Ranking minibinder variants against RNA 2',3'-cyclic phosphodiesterase

The target was RNA 2',3'-cyclic phosphodiesterase from Desulfovibrionaceae.

Target sequence: MEKIRTFIAHPVPQQWKEILSAASAPLKLGLASRVAWVKPENMHFTLKFLGDVPADRIQEIHTALQKIPFAPFEITAGRSGFFPEQAKPRIIWLGLSRGADELCRNGAAIDLKLAELNFEKNQKPCHAHLTLGRIKKQAKDDWSALAERINQIKLPPAKVTSFTLYQSTLTPIGPIYSAIYKYGE

Starting binder sequence: QEDESDEALKNLAALFDDEELKEKFEDLIDEVDDFIVMVGPEQYEKAAKFFISAAKSAIEDYKKENPEEEVSSEELLGLFMEAKDELEKEFN

Co-folded model of the target and the binder:
Amino acid sequence: MEKIRTFIAHPVPQQWKEILSAASAPLKLGLASRVAWVKPENMHFTLKFLGDVPADRIQEIHTALQKIPFAPFEITAGRSGFFPEQAKPRIIWLGLSRGADELCRNGAAIDLKLAELNFEKNQKPCHAHLTLGRIKKQAKDDWSALAERINQIKLPPAKVTSFTLYQSTLTPIGPIYSAIYKYGE
Amino acid sequence: QEDESDEALKNLAALFDDEELKEKFEDLIDEVDDFIVMVGPEQYEKAAKFFISAAKSAIEDYKKENPEEEVSSEELLGLFMEAKDELEKEFN
Repeated sequence: MEKIRTFIAHPVPQQWKEILSAASAPLKLGLASRVAWVKPENMHFTLKFLGDVPADRIQEIHTALQKIPFAPFEITAGRSGFFPEQAKPRIIWLGLSRGADELCRNGAAIDLKLAELNFEKNQKPCHAHLTLGRIKKQAKDDWSALAERINQIKLPPAKVTSFTLYQSTLTPIGPIYSAIYKYGE
Repeated sequence: QEDESDEALKNLAALFDDEELKEKFEDLIDEVDDFIVMVGPEQYEKAAKFFISAAKSAIEDYKKENPEEEVSSEELLGLFMEAKDELEKEFN
């Protein structure tokens, strides 16, 4: 049985992708660490990770997701941060000051709906974030200074109008995310 | 000072003799990181240690069952995908 690597996410508004993409080159200056910055086309707010899903289950997932009520909502940028922590970072992320509650509610609704199809529920607190980069080789850098530079990027308020069931395909040049189904606008 | 988990992951990556499969392993590690963030970033160290232990155990079990064989890069990736599945069951 063919398996498809899948996840569900809100796409990042185009204007945010353009501004963040333009900001990546200046952020690389002064970093000794090697960071894989997320390509604009791969930017997303993850709602649920499904992992390897048999291809013949995709239709039942689609039917379930169609039943989730969705309303467009506004987002505004919050502060940046690091996972698991600033002292030993692996992921550089941007938070939301508006829209985090809506994003987390959508994730919870999806989680509950897909639990009816025997997908595992995530009982942990939601952390609404946008991954900006992944630290591949850490060197001595001032991560607090990097975070402050990210916080100064001017992202206008934007609207999230959809969520998408994505397929993830690993390639030699990184993952490619392909929409399987879109819900909302 | 390198993180103990980062050094262990680097050592696992070094087992690959095929660059395309090594890149797929690095992408697998990115997926592990995303999973840990989704289910509980505060448990990162515990979850990372679990994955590394599962991966090492899978290699040792394979070698025990196949004592005259070297573990190919394709087999390594499969074993590490199994370790990721174990992590997802343990922490989800």

All complexes were modelled, and all binding outcomes were predicted from them rather than measured.

Round 1 evaluated the binder mutation I36→F for its effect on binding, and the prediction was unfavorable. In the starting design, I36 sat on helix 2 without a steady contact to the target. With phenylalanine there, the binder could not be placed reliably, so the contacts offered no explanation. The starting design remained the incumbent, the best design so far.

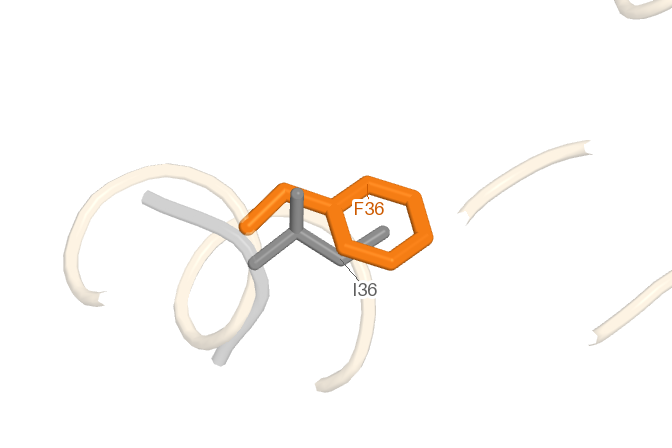
I36→F, with the old side chain in gray and the new one in orange; target residues, blue in close-ups, were too distant to be drawn here. Throughout, dashed lines are the polar contacts of just the one model drawn; some don't hold up in repeat predictions, and the text doesn't count them.

In round 2, S5→Y and E88→I in the binder were expected to raise affinity greatly. On helix 1, S5 had made no steady contact, whereas Y5 packed against target R90, as aromatic rings often do with arginine. On helix 4, E88 gave up a salt bridge to target R5, and I88 only grazed target F49 and G51.

Elsewhere, binder I36 and Y44 gained packing on target F83, and binder V37 on target H129. Binder Y44 lost its hydrogen bond to target R90, and binder N92 its packing on target E120. Neither mutation could be credited alone, and both were carried forward in the new incumbent.

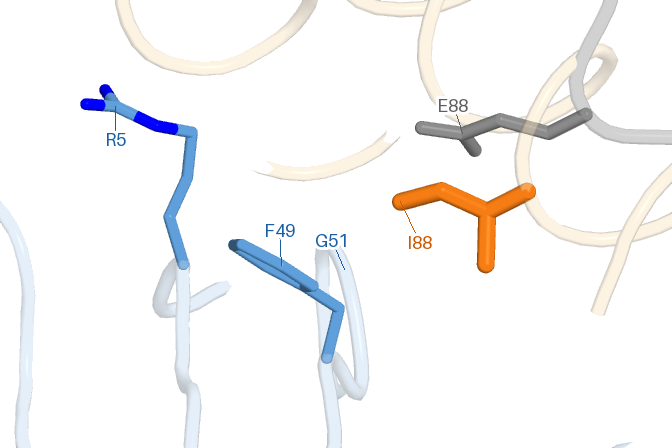
E88→I beside target R5, F49 and G51.

Round 3 combined D27→R and P41→L: predicted binding deteriorated versus the incumbent. On helix 2, R27 kept the aspartate's contact with target G174 but brought a positive charge close to target K136. On helix 3, P41 had rested against target F83, while L41 lay against target P84 instead. Charge repulsion, the shifted packing or both may have been responsible, and the pair was dropped.

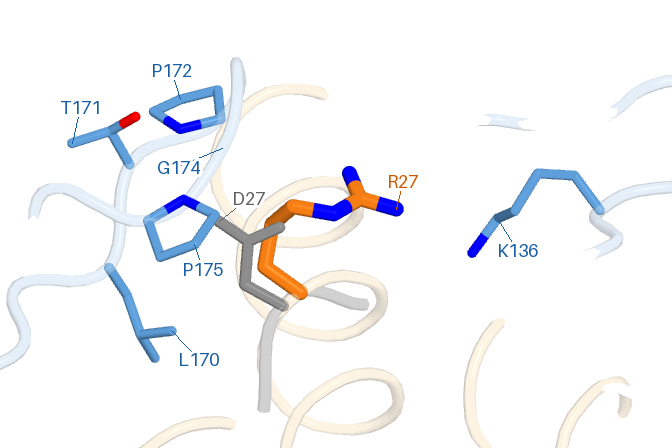
D27→R among target K136, L170, P172 and G174.

In round 4, the binder bearing Y5→I was predicted to underperform the incumbent by a wide margin. Y5 had lain against target R90, and the isoleucine variant had no dependable placement on the target. A short, branched side chain probably could not replace a broad ring against arginine. Y5 stayed.

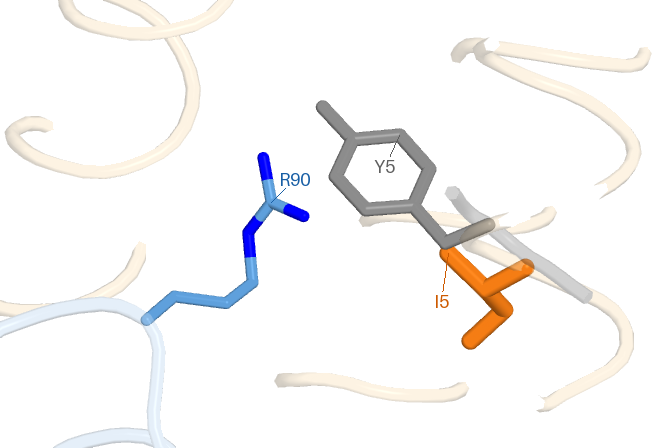
Y5→I next to target R90.

Round 5 assessed Y5→F, and the predicted effect on binding was neutral. Phenylalanine packed against target R90 as tyrosine had. Read alongside the isoleucine result, this suggested that the aromatic ring mattered, that the hydroxyl was dispensable, and that hydrophobicity alone was insufficient. The incumbent kept its tyrosine.

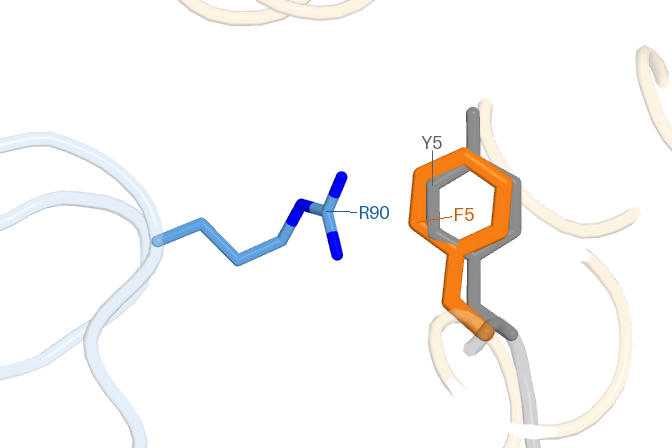
Y5→F next to target R90.

In round 6, K24→V and D34→K, both on binder helix 2, were expected to lower affinity sharply. The long K24 side chain had lain along target L170, T171 and P172, while D34 had touched target F49 and formed a salt bridge with target R134. The variant yielded no trustworthy complex. Valine has less reach than lysine, and a lysine at position 34 would probably repel the arginine, but these effects were not separated. Neither mutation was kept.

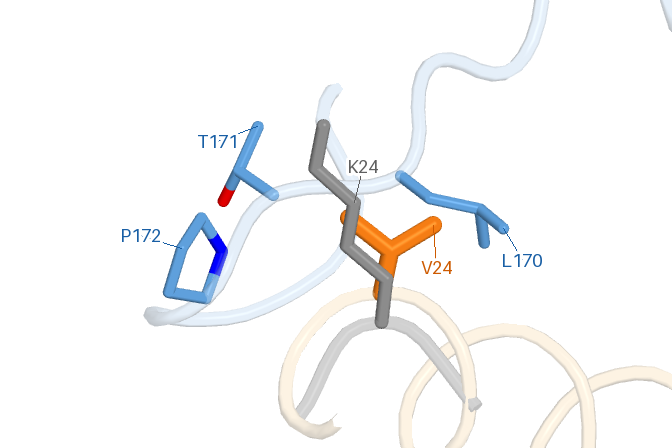
K24→V laid onto the earlier design's pose, with target L170, T171 and P172.

Round 7 introduced D33→Y: computed binding deteriorated greatly versus the incumbent. D33, on helix 2, had formed a salt bridge with target R90, and the variant's position on the target was uncertain. Although a ring suited that same arginine from binder position 5, position 33 appeared to need a negative charge, a small side chain or both. The aspartate was retained.

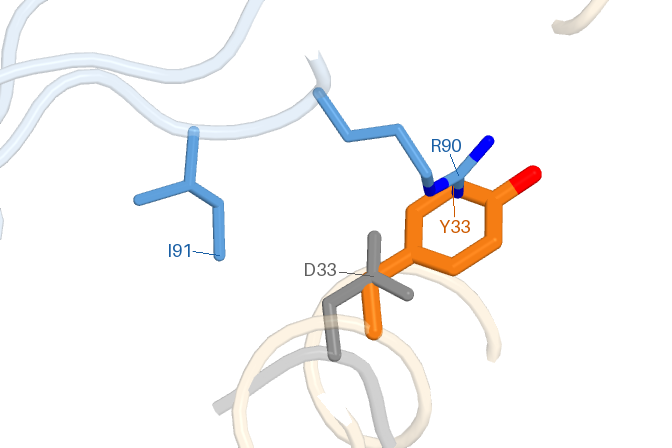
D33→Y laid onto the earlier design's pose, with target R90 and I91.

In round 8, the binder bearing E20→M and D30→Y fell far short of the incumbent in predicted binding. Both positions lay on helix 2. E20 had packed against target P172. D30 had formed salt bridges with target R134 and K136, and also engaged R134 through packing and a backbone hydrogen bond. No reliable arrangement emerged for the variant, which was discarded. Removing an acid from this basic patch was a plausible cause, though the methionine may have contributed.

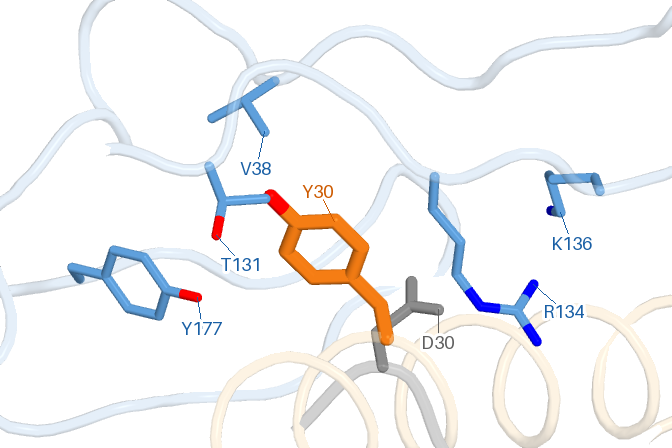
D30→Y with target V38, T131, R134, K136 and Y177.

Round 9 examined L77→M on binder helix 4, and the binding prediction was unfavorable. Leucine and methionine alike only brushed target L170, so the contacts did not explain the decline. Even a conservative exchange at the edge of the interface could lower a design's rank. L77 was kept.

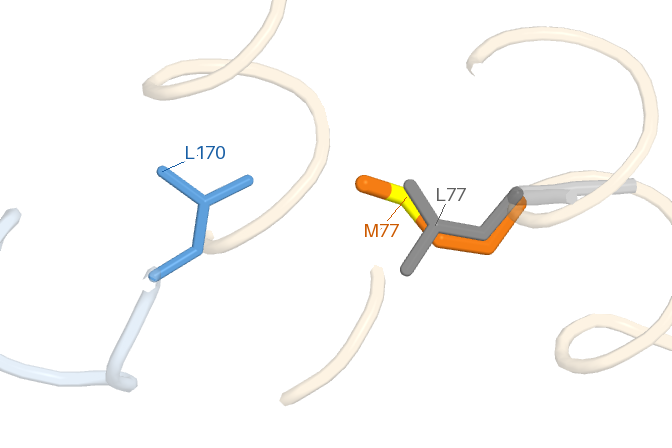
L77→M near target L170.

In round 10, D30→P and P41→I in the binder were expected to reduce affinity severely. The first removed the acid that paired with target R134 and K136, and the second replaced the proline resting on target F83. The variant could not be positioned with confidence. Proline lacks the amide hydrogen needed within a helix, so it may have distorted helix 2, whereas it is often comfortable at the start of a helix, where P41 sat. Either change could have hurt, and both were rejected.

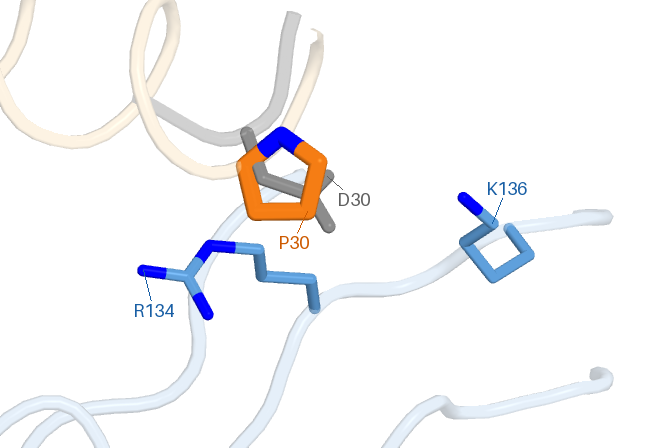
D30→P beside target R134 and K136.

Round 11 paired L28→Y with D30→S on helix 2: modelled binding dropped far below that of the incumbent. L28 had made only glancing contact with target L170, and the variant's contacts could not be assigned reliably. Serine is small and polar but cannot reproduce the ionic pairing of D30 with target R134 and K136. Charge loss was common to the tyrosine, proline and serine variants, making it a reasonable explanation, although each had carried a second mutation. The incumbent stood.

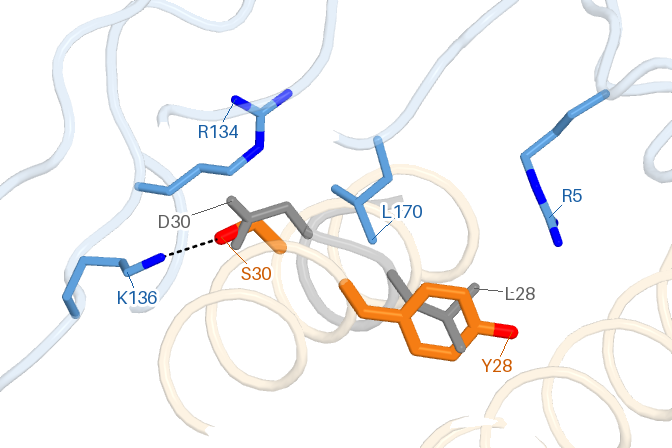
D30→S and L28→Y with target R5, R134, K136 and L170.

In round 12, the binder bearing D34→L was predicted to underperform the incumbent heavily. The aspartate had packed on target F49 and paired with target R134, and without it no convincing complex was obtained. Leucine might in principle suit a neighboring phenylalanine, but it cannot form a salt bridge. This single mutation pointed to a need for the acid, consistent with the earlier lysine variant. D34 stayed.

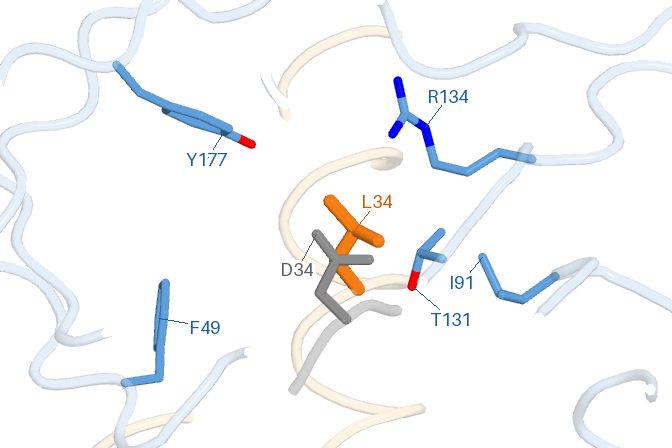
D34→L among target F49, I91, T131, R134 and Y177.

Round 13 evaluated I36→F on the incumbent carrying Y5 and I88, and the prediction for binding was strongly favorable. In this background I36 already packed against target F83, and F36 kept that partner, presumably with a broader contact between aromatic rings. In round 1, where the same mutation had ranked worse, position 36 had lacked a steady partner. The round 2 pair may have seated the binder so that the ring became useful, an example of how a mutation's value can depend on its background. F36 joined the incumbent.

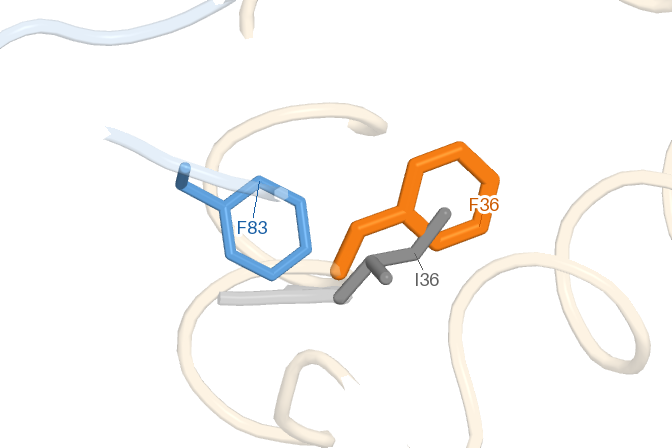
I36→F beside target F83.

In round 14, G40→Y in the binder loop between helices 2 and 3 was expected to lower affinity. Glycine had scarcely reached target F83, whereas tyrosine packed on it and hydrogen-bonded to the backbone of target P84. Binder E2 also gained packing on target P84 and a salt bridge to target R90, and binder D3 paired with target K88. However, packing was lost between binder P41 and target F83, and between binder Y44 and target R90. Those losses, or strain in a loop suited to glycine, may have outweighed the additions. G40 was retained.

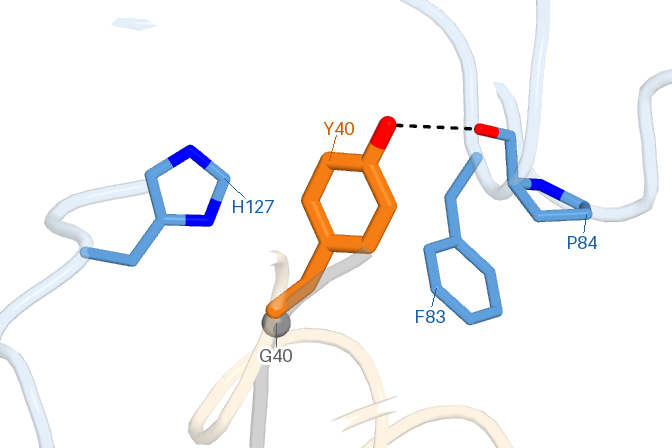
G40→Y with target F83, P84 and H127.

Round 15 brought together K24→L and D33→W: predicted binding deteriorated steeply versus the incumbent. K24 had packed along target L170, T171 and P172, and D33 had paired with target R90, but the variant had no well-defined placement. Like tyrosine before it, tryptophan put a bulky, uncharged ring in place of a small acid. That could have been enough, so the effect of L24 remained unknown. Both mutations were set aside.

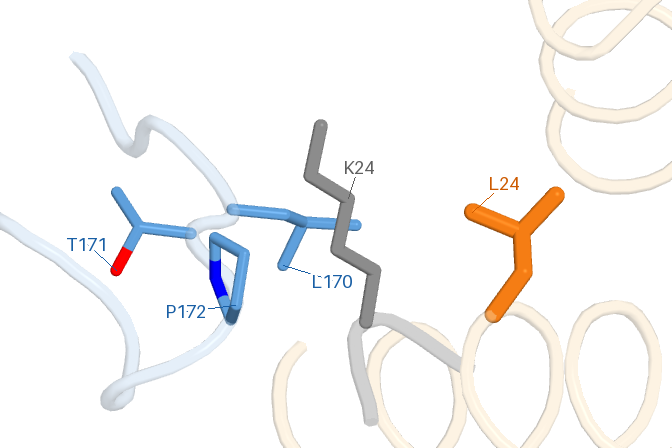
K24→L laid onto the earlier design's pose, with target L170, T171 and P172.

In round 16, the binder bearing Q1→M performed much like the incumbent in the predictions. At the binder's N-terminus, glutamine and methionine each only skimmed target K88. With so little contact, the added hydrophobicity probably had nothing to act on, and Q1 was left in place.

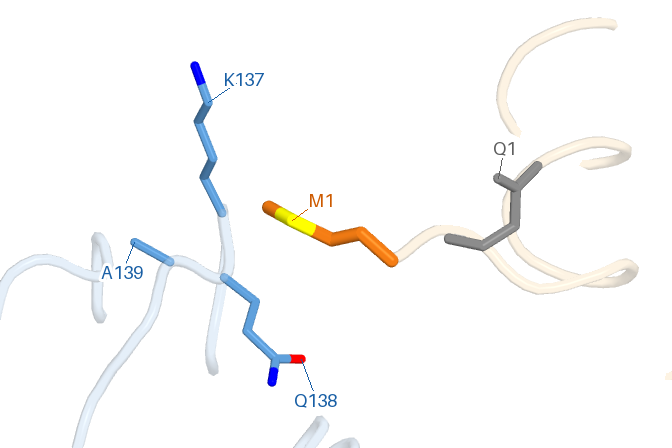
Q1→M with target K137, Q138 and A139.

In round 17, D27→G and K84→F in the binder were expected to raise affinity. On helix 2, D27 had hydrogen-bonded to the backbone of target G174 and packed on G174 and P175, while glycine merely grazed target L170. On helix 4, K84 had held a positive charge near target R5, whereas F84 packed against target F49. Binder I88 also settled onto F49 as binder D34 lost that contact, and binder L28 gained packing on target L170. Exchanging repulsion for aromatic packing was a plausible source of the gain, but neither mutation was tested alone. Both were carried forward.

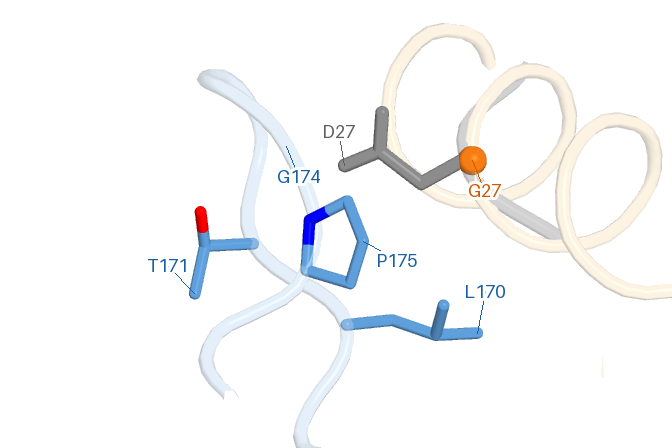
D27→G among target L170, T171, G174 and P175.

The best design overall carried S5→Y, D27→G, I36→F, K84→F and E88→I. Its predicted binding ranked far above that of the start, and its interface was modelled with confidence.

Final binder sequence: QEDEYDEALKNLAALFDDEELKEKFEGLIDEVDDFFVMVGPEQYEKAAKFFISAAKSAIEDYKKENPEEEVSSEELLGLFMEAFDELIKEFN

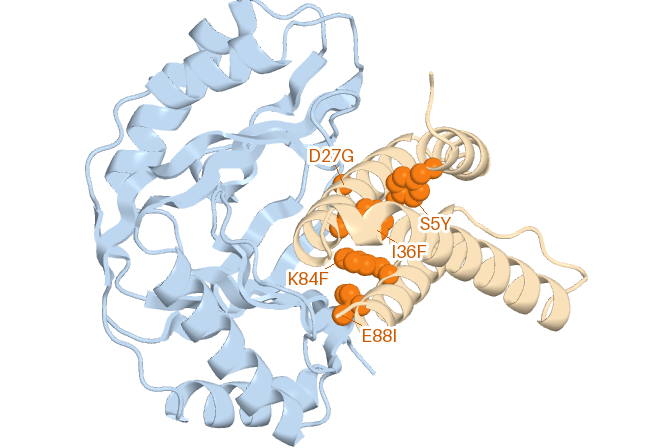
The whole final complex, with the target in pale blue, the binder in pale orange and the side chains that differ from the start as orange spheres.

Against this target, the predictions favored an acidic helix 2 facing a set of basic residues. Binder D30 paired with target R134 and K136, binder D33 with target R90, and binder D34 with target R134. The evidence was most direct for D33 and D34, where single mutations caused large predicted losses. Salt bridges from binder D6 to target R90 and from binder E31 to target R5 extended the pattern, though these residues were never varied.

Around those charges, the predictions favored aromatic and hydrophobic packing. Target R90 suited tyrosine or phenylalanine at binder position 5. Target F83 suited phenylalanine at position 36 once Y5 and I88 were present, with binder V37, P41 and Y44 packing alongside. Target F49 met binder F35, M38, F84 and I88, although the last two had each arrived with another mutation. Binder K24 lay along target L170 to P172, and was only ever replaced as part of a pair.

The predictions disfavored removing the acids at binder positions 30, 33 and 34, as well as isoleucine at 5, tyrosine at 40 and methionine at 77. Less directly, they argued against proline within helix 2, replacing P41, and placing positive charges near target R5 or K136. Overall, they favored keeping the central acids paired with the target's arginines and lysine while setting rings against target F49, F83 and R90.